Biochemist: What surface does this nanobody cover on its target, a parvulin-like PPIase? Here are the sequences.

Target: MTKQISASHILISTENLPPDEAQRKIKKLKQRISQGETFAQVAREASSCPSSARGGSLGTFAKGQMVPEFEEVAFALEPGEISEPVKTEFGYHLILRQT

Starting nanobody: EVQLVESGGGLVQAGDSLRLSCTASGRTLINYAVAWFRQAPGKEREFVSVIEMIDGSTDYADSVRGRFSISADSAKNTVYLQMNSLKPEDTAVYYCAVRHSFRTDTSLRPSNFDHWGQGTQVTVSS

The two are predicted to dock like this:
């Protein structure tokens, strides 16, 4: 049986932003969440991905269905856990595993 | 990686309807924008319609708005293009293509789409 998880993310794109600056921004967003803002609220305000309209939700997926760097981290998280910043070709991510 | 297969094309009369399908394998479509493009003989490939799978938003070229409808069946990893009130001008090879939803450039140029199906021929006779 193929394992599936559900997760949300926040993306700070490096398309038009230097990687160092994107990294600093995503770290600040993690700090805001640790200090009491919800992941979903921060995603709606700051994420570069269309999923921001849904609080960052990406739904349910199996291995092989996301970009490798994202997937490796997401499947290693426990439900409810938020990742450290993850770099992909698109920019820097925070990942919240939901189930 | 993601592979796309179109189906449903054929020869029809003006005024008829057809439904095209685009089925993906290798990756779930939820993290993609899925678009239909078409190319008539001697012409450039042109945008027809798009659906952003993650939020369900859609858009259409003006030439097809009101006649064509894009929809998805996520369980089947498939996107449909319902083409009503077909005109001879709709004759073309129709392609499905995908762009990853994490890209911030959402322009509807063919060069902004990373993976393409082989195309399906639609011919509308008068």
């Amino acid at each position: 049986m193929t394992k599936q998880i559900s997760a949300s993310h926040i993306l700070i794109s490096t398309e038009n932003l230097p990687p160092d600056e994107a990294q600093r921004k995503i770290k600040k967003l993690k700090q805001r969440i640790s200090q009491g803002e919800t992941f979903a609220q921060v995603a709606r305000e700051a994420s570069s991905c269309p999923s921001s309209a849904r609080g960052g939700s990406l739904g349910t997926f199996a291995k092989g269905q996301m970009v490798p760097e994202f997937e490796e981290v997401a499947f290693a998280l426990e439900p409810g856990e938020i990742s450290e910043p993850v770099k992909t070709e698109f920019g820097y991510h925070l990942i919240l595993r939901q189930t | 990686e993601v592979q796309l297969v179109e189906s449903g094309g054929g020869l029809v009369q003006a005024g008829d309807s057809l439904r095209l399908s685009c089925t993906a394998s290798g990756r779930t479509l939820i993290n993609y924008a899925v678009a239909w493009f078409r190319q008539a003989p001697g012409k450039e490939r042109e945008f027809v319609s798009v659906i952003e799978m993650i939020d369900g938003s859609t858009d259409y070229a003006d030439s097809v708005r009101g006649r064509f409808s894009i929809s998805a069946d996520s369980a089947k990893n498939t996107v449909y293009l319902q083409m009503n009130s077909l005109k001879p001008e709709d004759t073309a090879v129709y392609y499905c293509a995908v762009r990853h939803s994490f890209r911030t450039d959402t322009s509807l140029r063919p060069s902004n789409f990373d993976h393409w199906g082989q195309g399906t021929q639609v011919t509308v006779s008068s």

Structural biologist: It covers a patch of strands, loops and helix, including the target's His9, Leu58, Met66 and Phe90. Numbering is sequential along each chain, with no antibody scheme. All structures and binding effects here are computed rather than measured. Each step is compared with the template, the best design so far.

Biochemist: What does isoleucine in place of Arg103, in CDR3, do?

Structural biologist: The predicted effect is strongly negative. Arginine lies against the target's Phe90, whereas the variant has no reliable pose. A short, branched side chain may be unable to reproduce that contact.

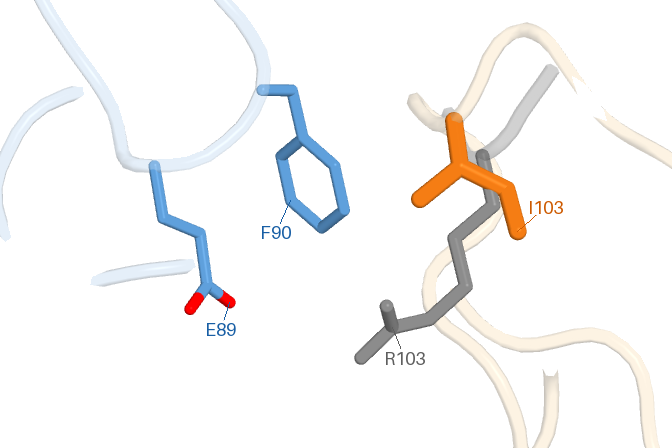
Isoleucine in place of Arg103 near target Glu89 and Phe90, with the old side chain gray, the new orange and target residues blue. Throughout, dashed lines are the polar contacts of just the one model drawn; only those that persist from model to model count as bonds in the text.

Biochemist: And valine in place of Ser101, in the same loop?

Structural biologist: It scores below the template. Serine only grazes target Cys49 and Pro50, and valine leaves the binding position uncertain. Such faint contacts don't explain the loss.

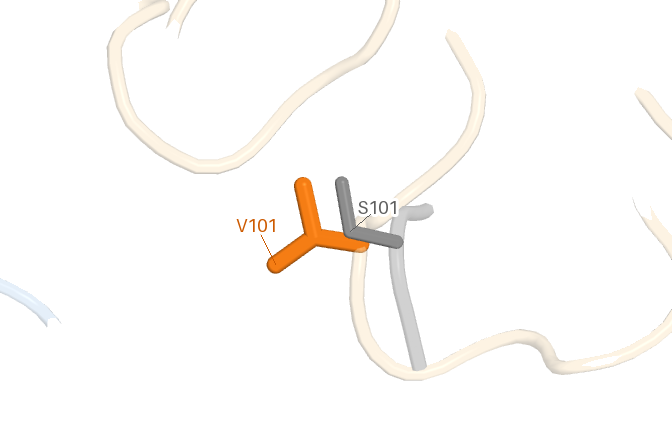
Valine in place of Ser101, with no target residue close enough to draw.

Biochemist: In CDR2, methionine in place of Ile54?

Structural biologist: The predicted effect is neutral. Both touch target Ser51 and Leu58 and make a backbone hydrogen bond to target Arg54. Methionine trades packing against Pro50 for Cys49 and Arg54, so either hydrophobic shape seems to fit.

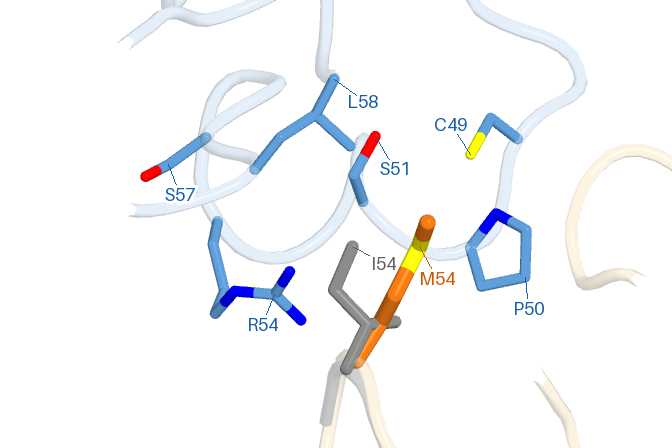
Methionine in place of Ile54, with target Cys49, Pro50, Ser51, Arg54 and Leu58.

Biochemist: Glycine in place of Ile54, with tryptophan in place of Asp105 in CDR3?

Structural biologist: The modelled interface deteriorates, and no dependable pose emerges. Glycine removes the side chain resting on target Pro50, Ser51 and Leu58. Tryptophan adds bulk where the binder's backbone bonds to target Glu15. Either could be responsible.

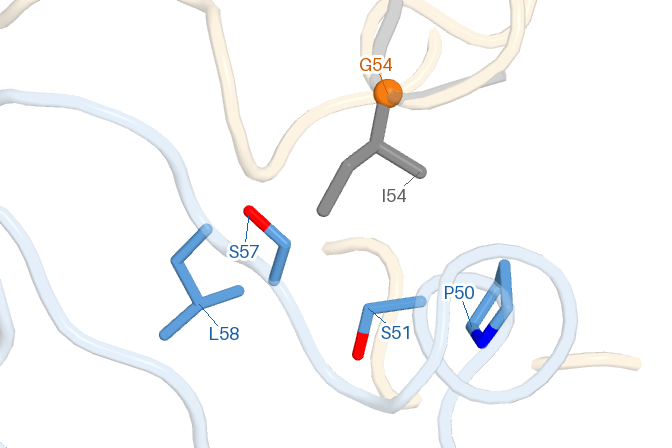
Glycine in place of Ile54, laid onto the template's pose, with target Pro50, Ser51 and Leu58.

Biochemist: Isoleucine in place of Phe102, in CDR3?

Structural biologist: It scores about level, but in a different pose. Phenylalanine contacts target His9, Leu11, Cys49, Leu58, Phe90 and His93. Isoleucine keeps the last two and meets Met66, Val67 and Phe70, with a hydrogen bond between its backbone and Val67's. Those hydrophobic partners may compensate. The template stays.

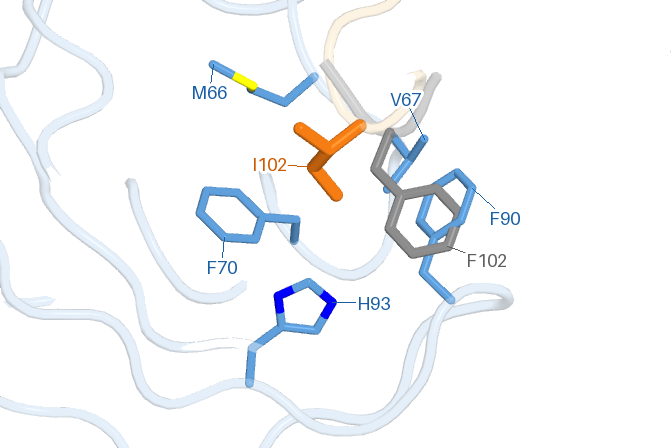
Isoleucine in place of Phe102, the old binder laid onto the new pose, with target Met66, Val67, Phe70, Phe90 and His93.

Biochemist: Proline in place of Asn31 in CDR1, plus glycine in place of Arg103?

Structural biologist: The predicted effect is negative. The original residues touch target Met66 and Phe90 respectively, and the variant can't be placed reliably. Proline restricts the backbone and glycine removes a side chain, but their effects can't be separated.

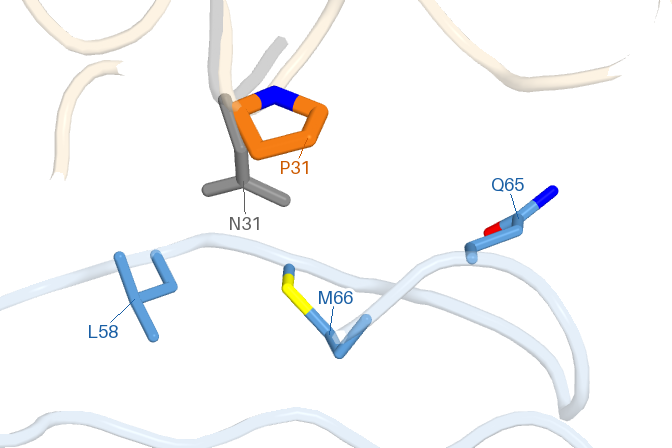
Proline in place of Asn31, with target Leu58, Gln65 and Met66.

Biochemist: Within CDR3, arginine in place of His100 and threonine in place of Asp105?

Structural biologist: Together they score far below the template, without a trustworthy pose. Histidine's ring sits against target Phe90, where a long, charged arginine may fit poorly. Threonine could also disturb the backbone bond from binder position 105 to target Glu15.

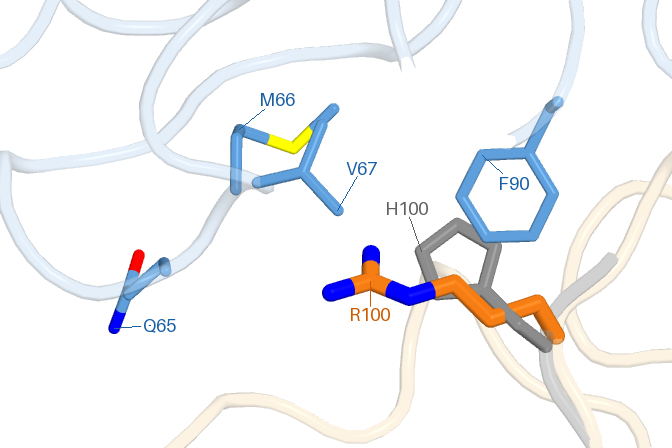
Arginine in place of His100, laid onto the template's pose, with target Met66, Val67 and Phe90.

Biochemist: Tyrosine in place of Ile30 in CDR1, and leucine in place of Met53 in CDR2?

Structural biologist: The modelled interface improves greatly, making this the new template. Isoleucine merely brushes target Leu58. Tyrosine hydrogen-bonds to the backbone of target Leu58 and Thr60 and nestles against Phe61, Gln65 and Met66. Neither residue at binder position 53 makes steady contact. Elsewhere, binder Asp55 gains a salt bridge to target Arg54, binder Glu52 leaves target Pro50, and binder Arg27 shifts from target Gly64 and Gln65 to Met66's backbone. Tyrosine looks the likelier cause, though this step doesn't isolate it.

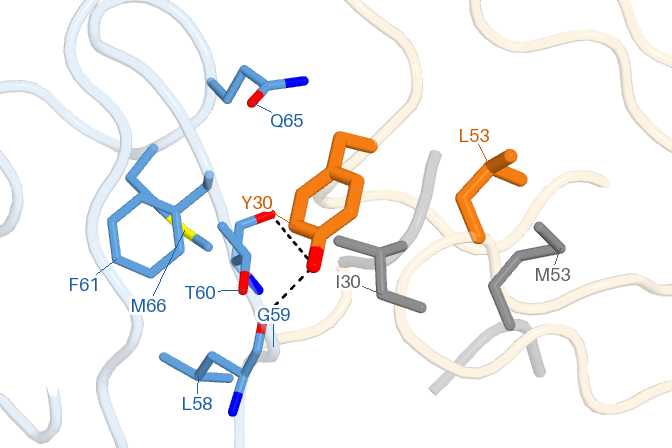
Tyrosine in place of Ile30 and leucine in place of Met53, with target Leu58, Thr60, Phe61, Gln65 and Met66.

Biochemist: What about histidine in place of Tyr30?

Structural biologist: It scores far lower. Of tyrosine's contacts, only target Gln65 remains. The smaller ring probably can't reach the backbone groups available to tyrosine's hydroxyl.

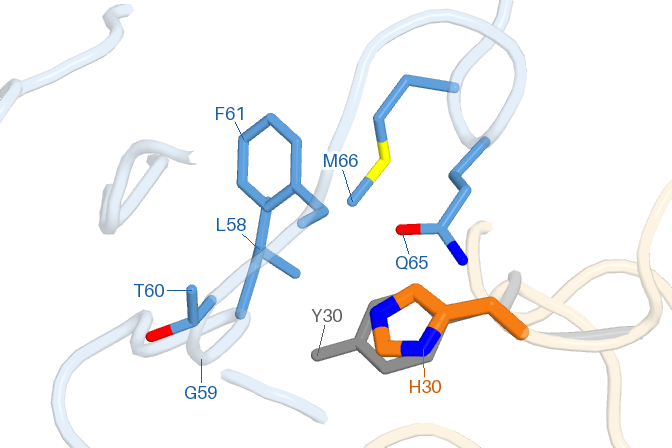
Histidine in place of Tyr30, with target Leu58, Thr60, Phe61, Gln65 and Met66.

Biochemist: Serine in place of Asp55 in CDR2, with glycine in place of Phe102?

Structural biologist: The predicted effect is heavily negative, and the pose is unresolved. These swaps remove both the charge pairing with target Arg54 and the ring contacting target His9, Leu58, Phe70, Phe90 and His93. Either loss could matter.

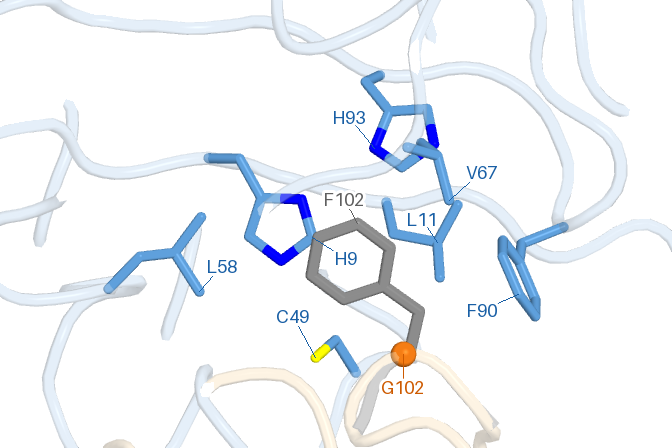
Glycine in place of Phe102, laid onto the template's pose, with target His9, Leu58, Phe90 and His93.

Biochemist: Isoleucine in place of Thr104, in CDR3?

Structural biologist: The modelled interface deteriorates sharply, leaving no reliable pose. Threonine touches target Ser48 and bonds to Glu15 through both backbone and side chain. Isoleucine is similarly branched but bulkier and lacks the hydroxyl, suggesting this spot needs a small hydrogen-bond donor.

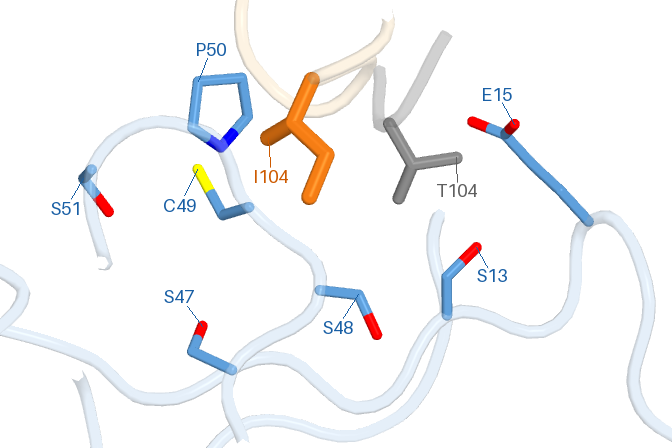
Isoleucine in place of Thr104, laid onto the template's pose, with target Glu15 and Ser48.

Biochemist: Tyrosine in place of Ala33, in CDR1?

Structural biologist: It scores above the template and replaces it. Alanine makes no steady contact, and tyrosine only skims target Pro50. However, binder Glu52 gains a salt bridge to target Arg54, so the benefit may be indirect.

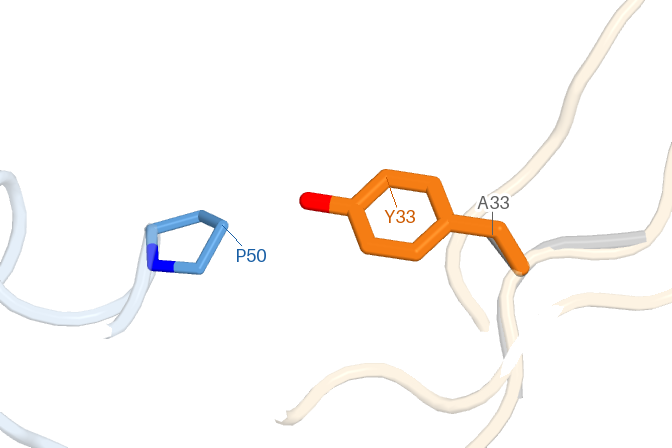
Tyrosine in place of Ala33, with target Pro50.

Biochemist: And isoleucine in place of Tyr30?

Structural biologist: The predicted effect is strongly negative. Isoleucine keeps only target Gln65, losing both backbone bonds and the Phe61 and Met66 contacts. Binder Thr106 also leaves target Pro50. Since binder Leu53 is still present, this supports crediting tyrosine for the earlier gain.

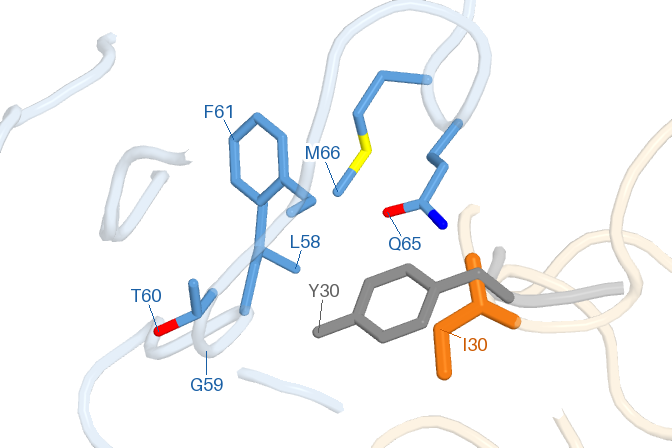
Isoleucine in place of Tyr30, with target Leu58, Thr60, Phe61, Gln65 and Met66.

Biochemist: Serine in place of Thr28 in CDR1, and serine in place of Asp105?

Structural biologist: The modelled interface improves, and both swaps enter the template. Binder Ser28 keeps threonine's contact with target Gln65, while binder Ser105 loses aspartate's faint touch on target Glu15. Binder Asn31 gains a bond to target Val67's backbone, and binder Phe102 reaches target Met66. Removing a negative charge near Glu15 might help, but neither swap is isolated.

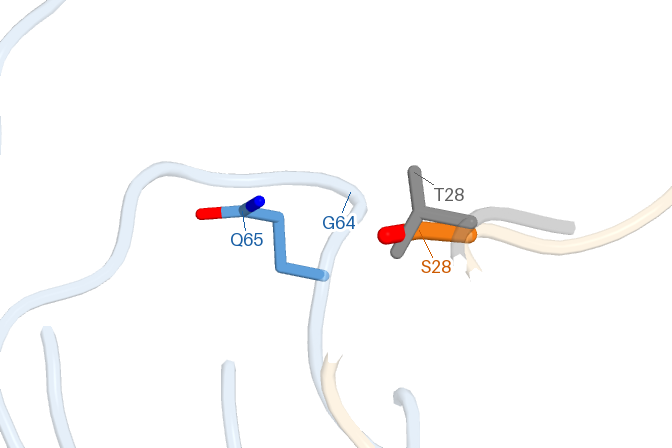
Serine in place of Thr28, with target Gly64 and Gln65.

Biochemist: Lysine in place of Ser28, with aspartate in place of Ser101?

Structural biologist: That pair scores far below the template. Lysine scarcely meets target Gln65, and aspartate, like serine, grazes target Cys49 and Pro50. Binder Asn31 loses its bond to target Val67, and binder Phe102 exchanges target Met66 and Val67 for Cys49. Either new charge might unsettle the loops.

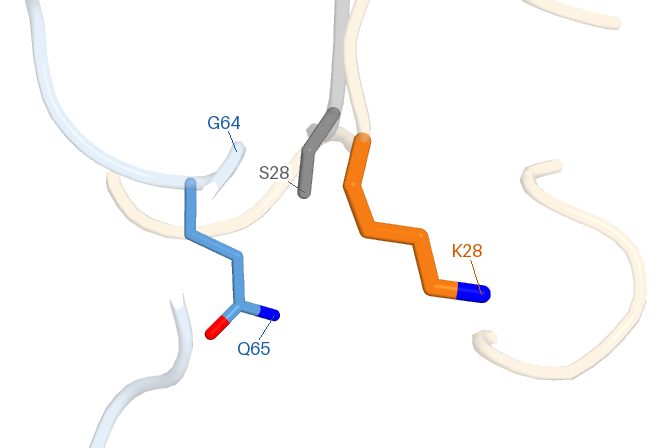
Lysine in place of Ser28, with target Gly64 and Gln65.

Biochemist: Lysine in place of Arg99, in CDR3?

Structural biologist: The modelled interface is essentially unchanged, so the template stays. Arginine's glancing contact with target Pro50 disappears, apparently at little cost, and lysine preserves the positive charge.

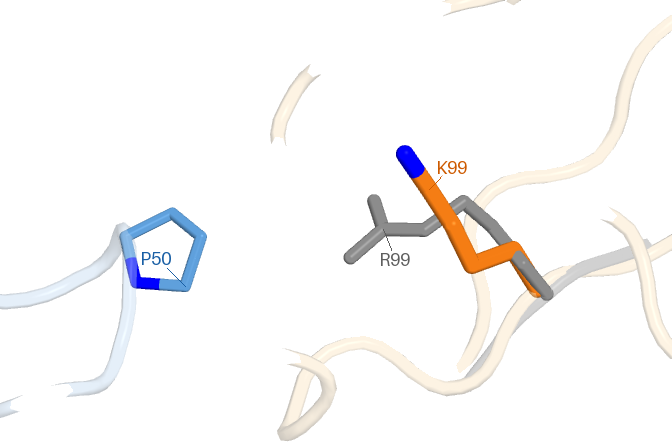
Lysine in place of Arg99, with target Pro50.

Biochemist: Glycine in place of Arg99, and leucine in place of His100?

Structural biologist: The modelled interface deteriorates badly, with no settled pose. Histidine's ring lies against target Val67 and Phe90, and leucine may not match it. Arginine hardly contacts the target, but glycine could loosen the loop. The cause stays ambiguous.

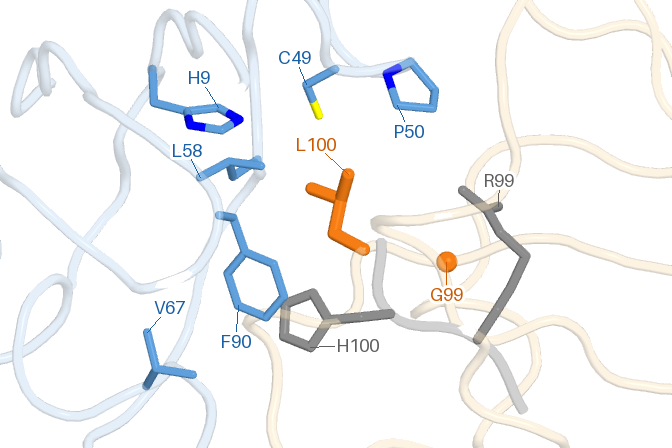
Leucine in place of His100 and glycine in place of Arg99, with target Pro50, Val67 and Phe90.

Biochemist: Leucine in place of Tyr30, and asparagine in place of Arg99?

Structural biologist: This scores far lower, and the pose is uncertain. Leucine can't supply tyrosine's bonds to target Leu58 and Thr60, consistent with the other swaps there. Losing arginine, which just brushes target Pro50, may also contribute.

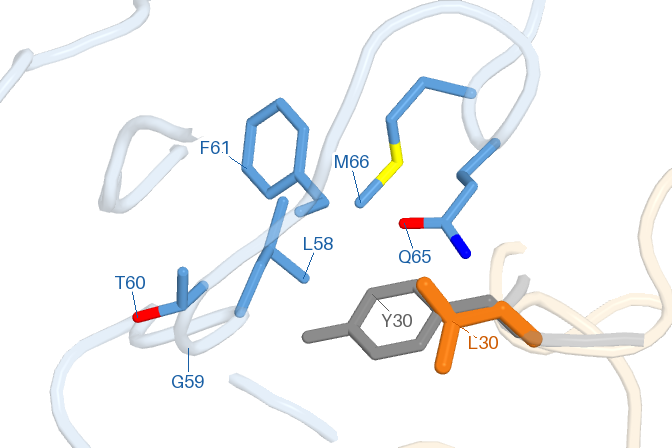
Leucine in place of Tyr30, with target Leu58, Thr60, Phe61, Gln65 and Met66.

Biochemist: Which design comes out best?

Structural biologist: The template carrying Ser28, Tyr30, Tyr33, Leu53 and Ser105. It scores far above the start, with a confidently predicted interface.

Final nanobody: EVQLVESGGGLVQAGDSLRLSCTASGRSLYNYYVAWFRQAPGKEREFVSVIELIDGSTDYADSVRGRFSISADSAKNTVYLQMNSLKPEDTAVYYCAVRHSFRTSTSLRPSNFDHWGQGTQVTVSS

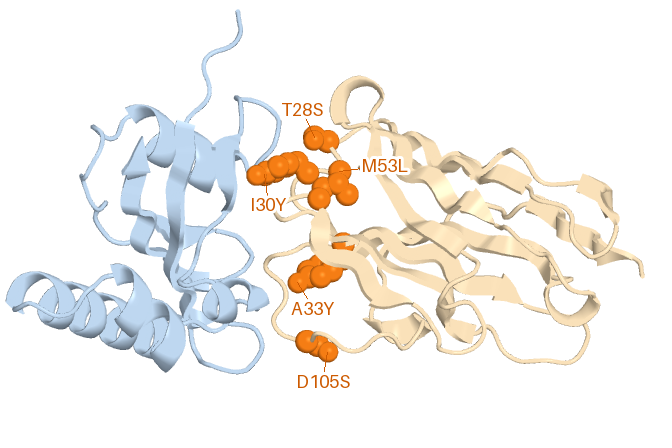
The final complex, target pale blue and binder pale orange, with side chains that differ from the start as orange spheres.

Biochemist: So what does this target want from a binder?

Structural biologist: The predictions favor tyrosine at binder position 30, bonding to the backbone of target Leu58 and Thr60 while covering Phe61, Gln65 and Met66. They favor hydrophobic side chains at binder position 102, among target His9, Phe70, Phe90 and His93, and at 54, against target Leu58. Binder His100 and Arg103 both contact target Phe90, and Thr104 offers a hydroxyl to target Glu15. The binder's acidic Glu52 and Asp55 pair with target Arg54, apparently helped by binder Tyr33.

They disfavor histidine or isoleucine at binder position 30, isoleucine at 103 or 104, and valine at 101. Glycine at contact positions and new charges at 28, 100 or 101 also look risky, though that evidence comes only from paired swaps.